# Binding the surface loops of a peroxiredoxin

A phenylalanine sits in a loop of the thioredoxin-dependent peroxiredoxin from Actinomycetota, close to a proline and a leucine. This loop, a second nonpolar loop and a few charged residues form the site for a helical, 73-residue minibinder.

Target: MNVGVGDRAPDFELPGTSGERLSLSQFAGKPVVLVFYPGDDTPVCTRQLTSYNDELNRFDGLGATVLGISPQDIDSHERFAAKHGFSFPLLADTDKAVASLYGTLGPLGFTRRSVFIVDGDGVIRYAHRAIAGLTFRSVDELVGVLESLR

Starting binder: DEEEEEYFLEYPDEFYDDYLYLRSLTPEEFEELDEEDKEFYRMFMYIYDEFRREYGSDNAYEFLRYFLRKLRQ

The two are predicted to dock like this:
Amino acid sequence: MNVGVGDRAPDFELPGTSGERLSLSQFAGKPVVLVFYPGDDTPVCTRQLTSYNDELNRFDGLGATVLGISPQDIDSHERFAAKHGFSFPLLADTDKAVASLYGTLGPLGFTRRSVFIVDGDGVIRYAHRAIAGLTFRSVDELVGVLESLR
Amino acid sequence: DEEEEEYFLEYPDEFYDDYLYLRSLTPEEFEELDEEDKEFYRMFMYIYDEFRREYGSDNAYEFLRYFLRKLRQ
């Protein structure tokens, strides 16, 4: 069974656009929004991440860190983040090991668009794995979950 | 939108991944979906069944083109 609400979020460490490797456990004590997405510079992913970035203050105001995770390498992530001005880190899951750990790989091995919210104790409180890559979960929904954790 | 449609037509493998996933859902898995996902699934399967009836085909790329056209409607 895939990890889900109520499970401990699997830890990981990945290279990030912050210029250093980031682990989930380093954010202990605060909520983390994990945003798995299939690809840099693709239209739906761009729309999703721009939407979250435009309202990043709402996540910050709730003490939550947003982390984007996809298989493209750090150079790709840096270009993608710079092009759109993303203020949250993008992590390089180049072997898809973290996507696999979170059960977000589709039948053909694509990273499915997925969002997890991990609370300050490391427990998954929200999990959504997209059934199709055409849509994404709104800031209002994610913020609503974060608000419910307070 | 037209940019997203062009992307999927040029790089259809992500759609094929979705297509295989959606077609594999059991009734139990369907019932566990939230309402937004259930609505998407119903729409997808309705269009899929329509495509098969009208064209006598299960070709995934032809279905992708049909599906995207129906979404514009």

All structures and binding effects described here come from computation rather than measurement. Each variant is built on, and compared with, the best design so far, called the reference. Mutated residues always belong to the binder, and the partners they touch belong to the target.

## The charged edge

The first variant is E5F + E36R + D49E. E5 and D49 have no stable partners, while E36, in helix 4, forms a salt bridge with R137 but lies near the like-charged E141. The variant ranks higher and becomes the reference. R36 pairs with E141 and rests against R137 despite their shared charge, while F5 and E49 stay off the target. The new pairing may help, but no mutation is tested alone.

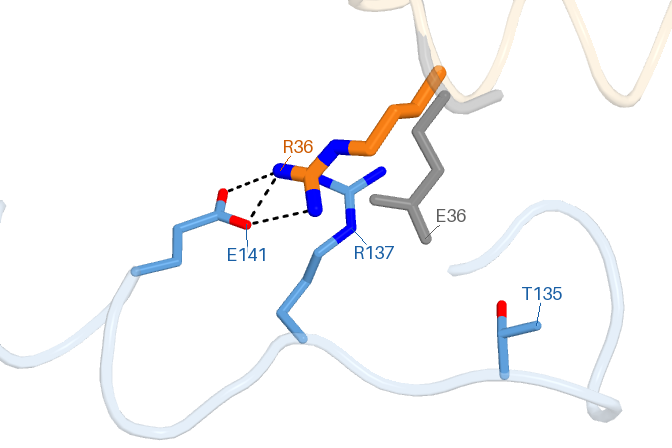
E36R beside target R137 and E141, with the old side chain gray, the new one orange and target residues blue. Dashes in these pictures mark polar contacts in a single prediction; the text follows the consensus of the predictions, so the two can differ.

## The F110 loop and the L134 patch

D17S changes a helix 2 aspartate that touches G106, L108 and F110 and hydrogen-bonds to the backbone of the latter two. The mutation is predicted to be harmful. Serine still touches L108 and F110 but makes neither hydrogen bond, probably because it cannot replace a carboxylate that accepts bonds from backbone amides.

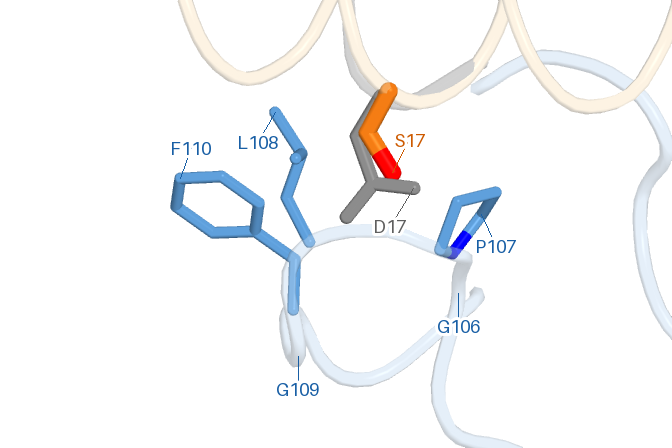
D17S beside the target loop from G106 to F110.

F8Y adds a hydroxyl to a helix 1 ring lying against V44 and L134. It underperforms in silico. Tyrosine gains a hydrogen bond to the G133 backbone but leaves V44, and binder E4 loses P43 and V44. The new bond may not repay the disturbed packing.

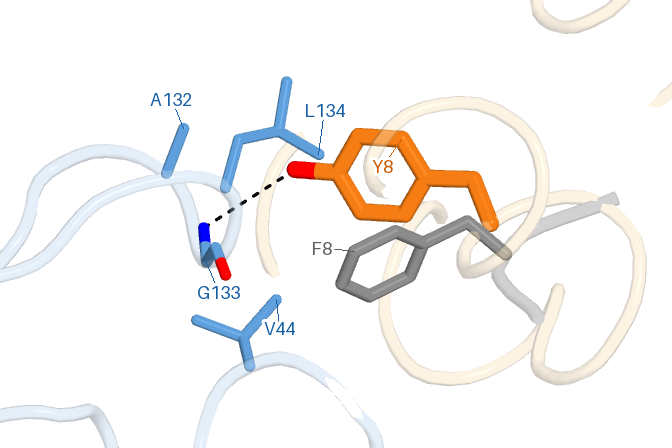
F8Y with target V44, G133 and L134.

In D13E + D17S + F40L, the D17 change accompanies mutations of D13, which touches F110, and F40, which covers I131, A132 and L134. This variant ranks far lower. E13 keeps its partner, but S17 touches only L108 and L40 only I131. Since D17S alone costs less, the other mutations probably add to the damage.

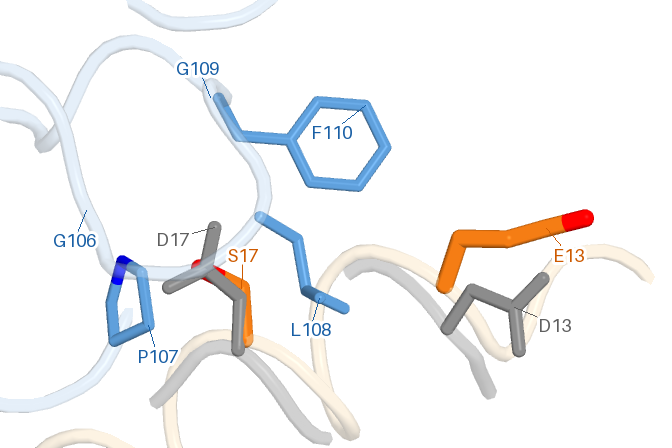
D17S and D13E beside target G106 to F110.

F67N replaces a helix 5 ring that only grazes L134. It is predicted to be severely damaging. Asparagine has no stable partner, and so small a contact loss does not explain the result; F67 may support the binder's own fold.

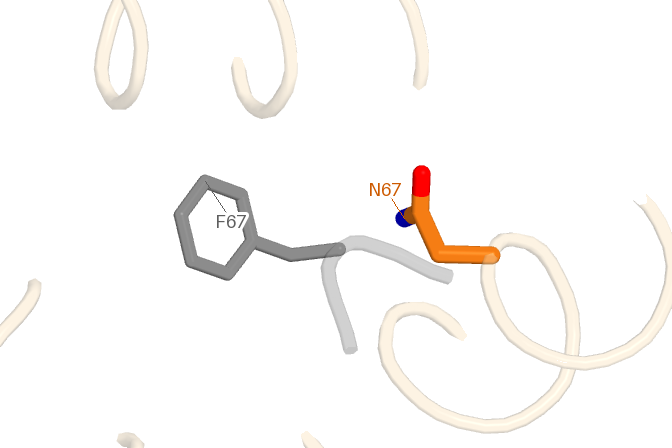
F67N, with the old binder laid onto the new pose and no target residue near enough to draw.

## Contacts around P43, P107 and I131

E4Y + Y21E + F67Y alters three helices. E4 touches P43 and V44 and pairs with R47, Y21 lies against P107, R112 and I131, and F67 brushes L134. The variant is far inferior by the score. No reliable binding arrangement emerges, so the mutations cannot be judged separately.

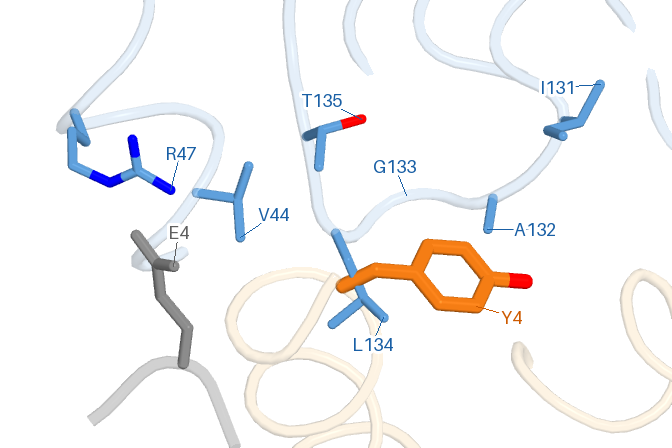
E4Y, laid onto the earlier design's pose, near target V44, R47 and L134.

D17M puts a nonpolar chain in place of the aspartate bonded to the L108 and F110 backbone. It ranks far lower, and its placement on the target is uncertain. Methionine is bulkier and cannot reproduce the carboxylate's hydrogen bonds, either of which could matter.

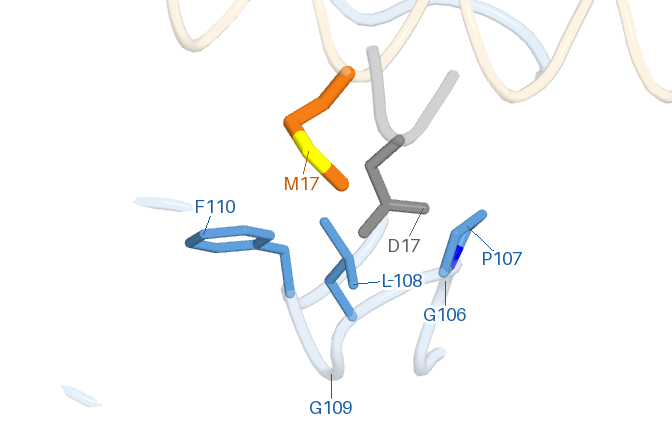
D17M with target G106 to F110.

L22M changes a helix 2 leucine resting on I131. Predicted to be advantageous, it is carried forward into the reference. Methionine keeps that contact, and binder Y41 now reaches I131 too. A flexible, unbranched chain may let the neighboring residues settle more closely.

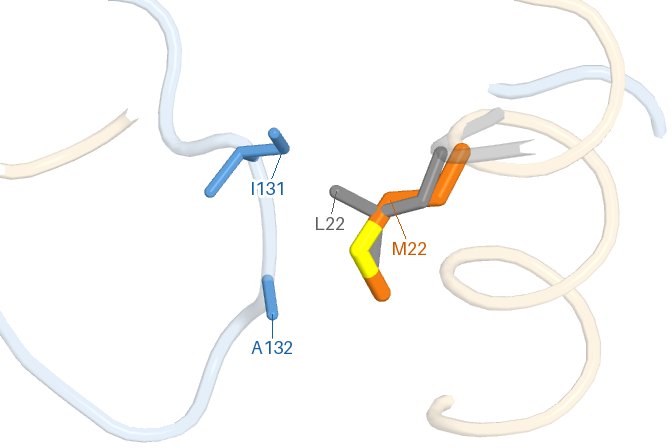
L22M beside target I131 and A132.

## The flanks at R137 and V44

D37E lengthens a helix 4 aspartate that hydrogen-bonds to H128, touches I131 and pairs with R137. The variant is inferior by the score. Glutamate keeps H128 but loses the other partners, and binder R36 loses its bridge to E141. Although binder D17 gains a salt bridge with R112, the extra methylene seems to upset the charged network.

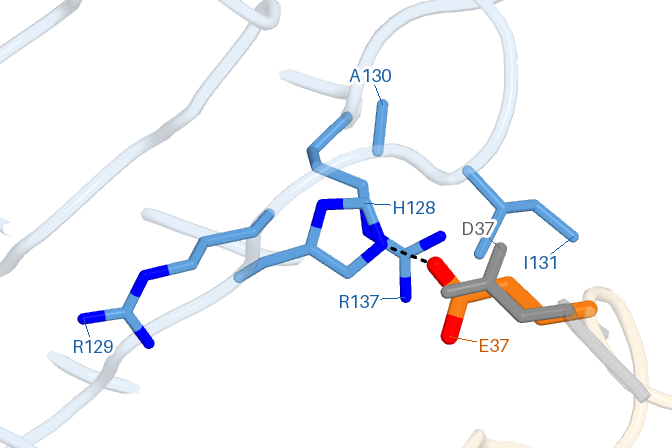
D37E with target H128, I131 and R137.

E4M removes the glutamate that touches P43 and V44 and pairs with R47. It outperforms the reference in silico and takes its place. Methionine gives up P43 and the salt bridge but spans V44 and L134. Covering these nonpolar side chains is plausibly worth more than an ion pair that competes with water.

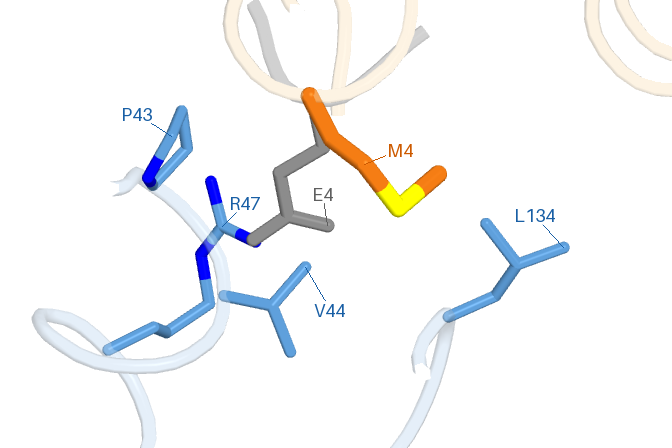
M4 replacing E4 among target P43, V44, R47 and L134.

R36E + F67L + L71A reverses the charge that pairs with E141 and shrinks two helix 5 residues at the fringe of L134. The combination is predicted to be very harmful. E36 bridges to R137 instead, while L67 and A71 have no stable partners. The lost E141 pairing, a loosened binder core, or both could be responsible.

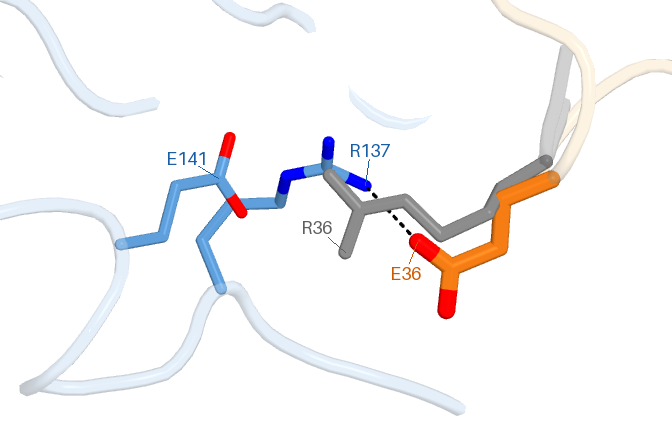
R36E with target R137 and E141.

## The helix 2 face and its neighbors

D17T offers a branched hydroxyl side chain where aspartate bonds to the L108 and F110 backbone. It underperforms by a wide margin in silico. Threonine touches P107 and F110 but, like serine, forms neither hydrogen bond, again suggesting a need for the carboxylate.

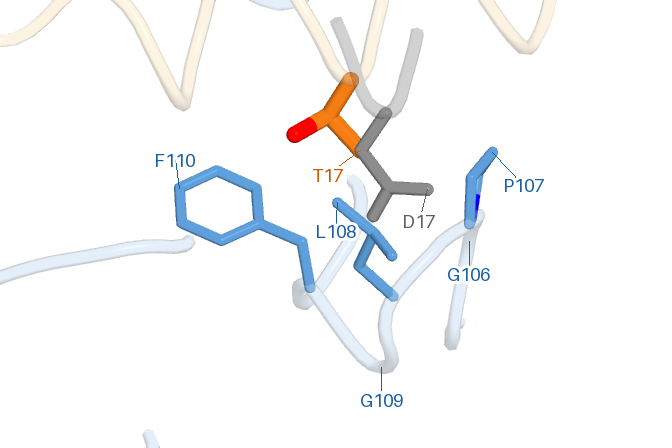
D17T against target G106 to F110.

D17W + Y21E + D37N changes that same aspartate, the tyrosine on P107, R112 and I131, and the aspartate linking H128 and R137. The variant ranks far lower. The modelled complex is too uncertain to assign contacts. Other replacements of D17 are costly on their own, so D17W is a suspect, though it is not isolated here.

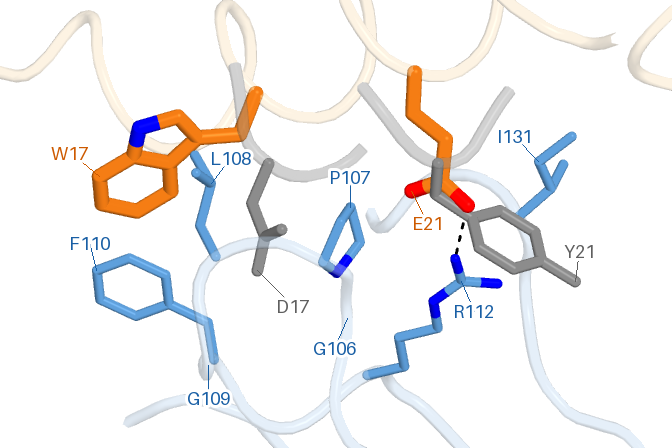
D17W and Y21E near target P107, F110, R112 and I131.

D18E extends an aspartate that touches A132 and hydrogen-bonds to the G133 backbone. The predicted effect is strongly damaging. Glutamate keeps A132 and gains a salt bridge with R112 but loses the backbone bond, and binder F15 loses its contact with L134. The shorter chain probably holds helix 2 in better register.

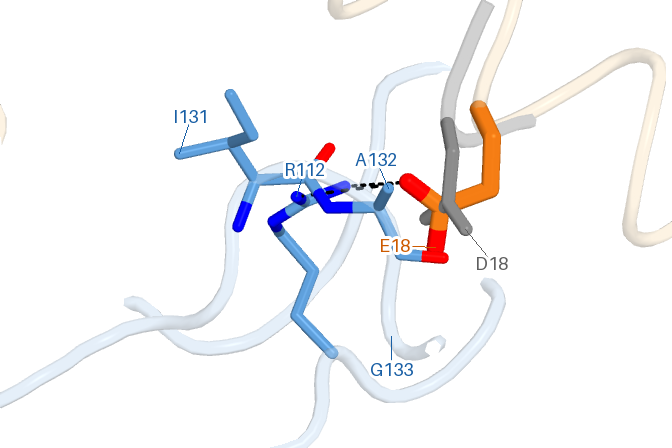
D18E with target R112, A132 and G133.

Y16E replaces a ring that leans on L108. By the score it is greatly inferior. Glutamate still touches L108, but binder E3, E14 and F15 lose target P43, P38 and L134, respectively. A charge likely suits leucine poorly and may strain an already acidic helix.

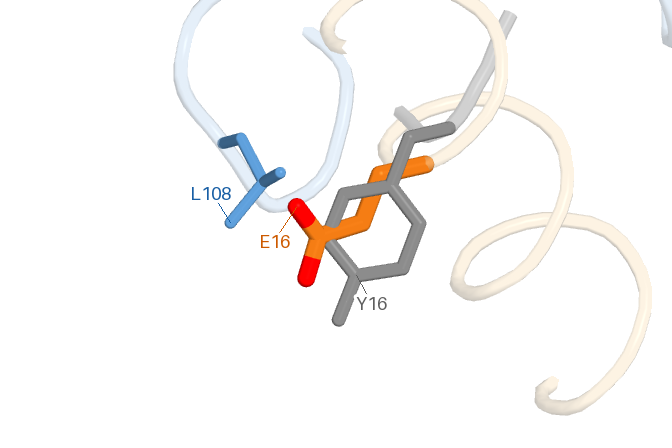
Y16E beside target L108.

F15S + R36K + F40G alters a ring on L134, the arginine paired with E141, and the ring covering I131, A132 and L134. It ranks far below the reference. S15 has no stable partner, K36 merely skims R137, and G40 hardly reaches I131. Lost nonpolar coverage is a plausible cause, though the individual costs are unknown.

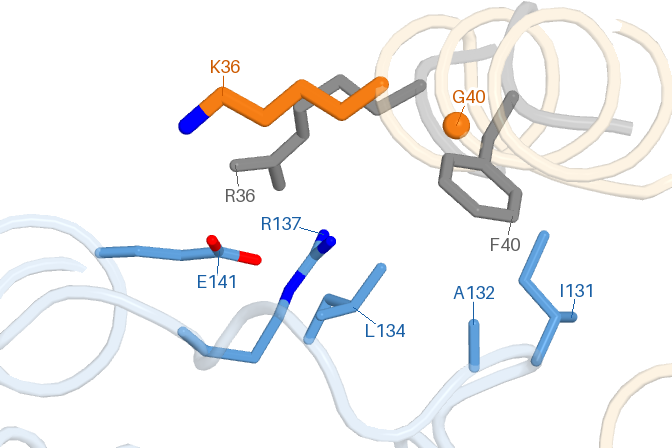
F40G and R36K with target I131, A132, L134, R137 and E141.

## The resulting complex

The best design carries E4M + E5F + L22M + E36R + D49E. It ranks far higher than the starting binder, and its interface is predicted with confidence.

Final binder: DEEMFEYFLEYPDEFYDDYLYMRSLTPEEFEELDERDKEFYRMFMYIYEEFRREYGSDNAYEFLRYFLRKLRQ

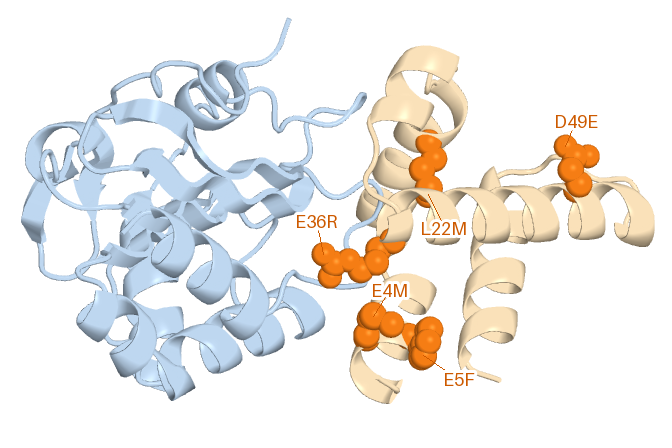
The whole final complex, with the target pale blue, the binder pale orange and side chains that differ from the start as orange spheres.

## What the target asks of a binder

The predictions favor short carboxylates that meet precise polar partners: binder D17 at the backbone of target L108 and F110, D18 at the G133 backbone, and D37 between H128 and R137. Arginine at binder position 36, facing target E141, is also present in the best design, although its own contribution is unresolved.

Around these anchors, the predictions favor nonpolar coverage. Methionine suits binder position 4 against target V44 and L134, and position 22 against I131. Phenylalanine suits position 8 beside L134, and tyrosine suits position 16 beside L108. Binder F15, Y21 and F40 also cover the target's loops, but the case for them rests on combined mutations.

The modelled results argue against replacing D17, lengthening D18 or D37, putting an acid at position 16, or making F67 small and polar, even though it lies almost outside the interface. A new salt bridge or hydrogen bond is no assurance of better predicted binding when it displaces contacts that already fit.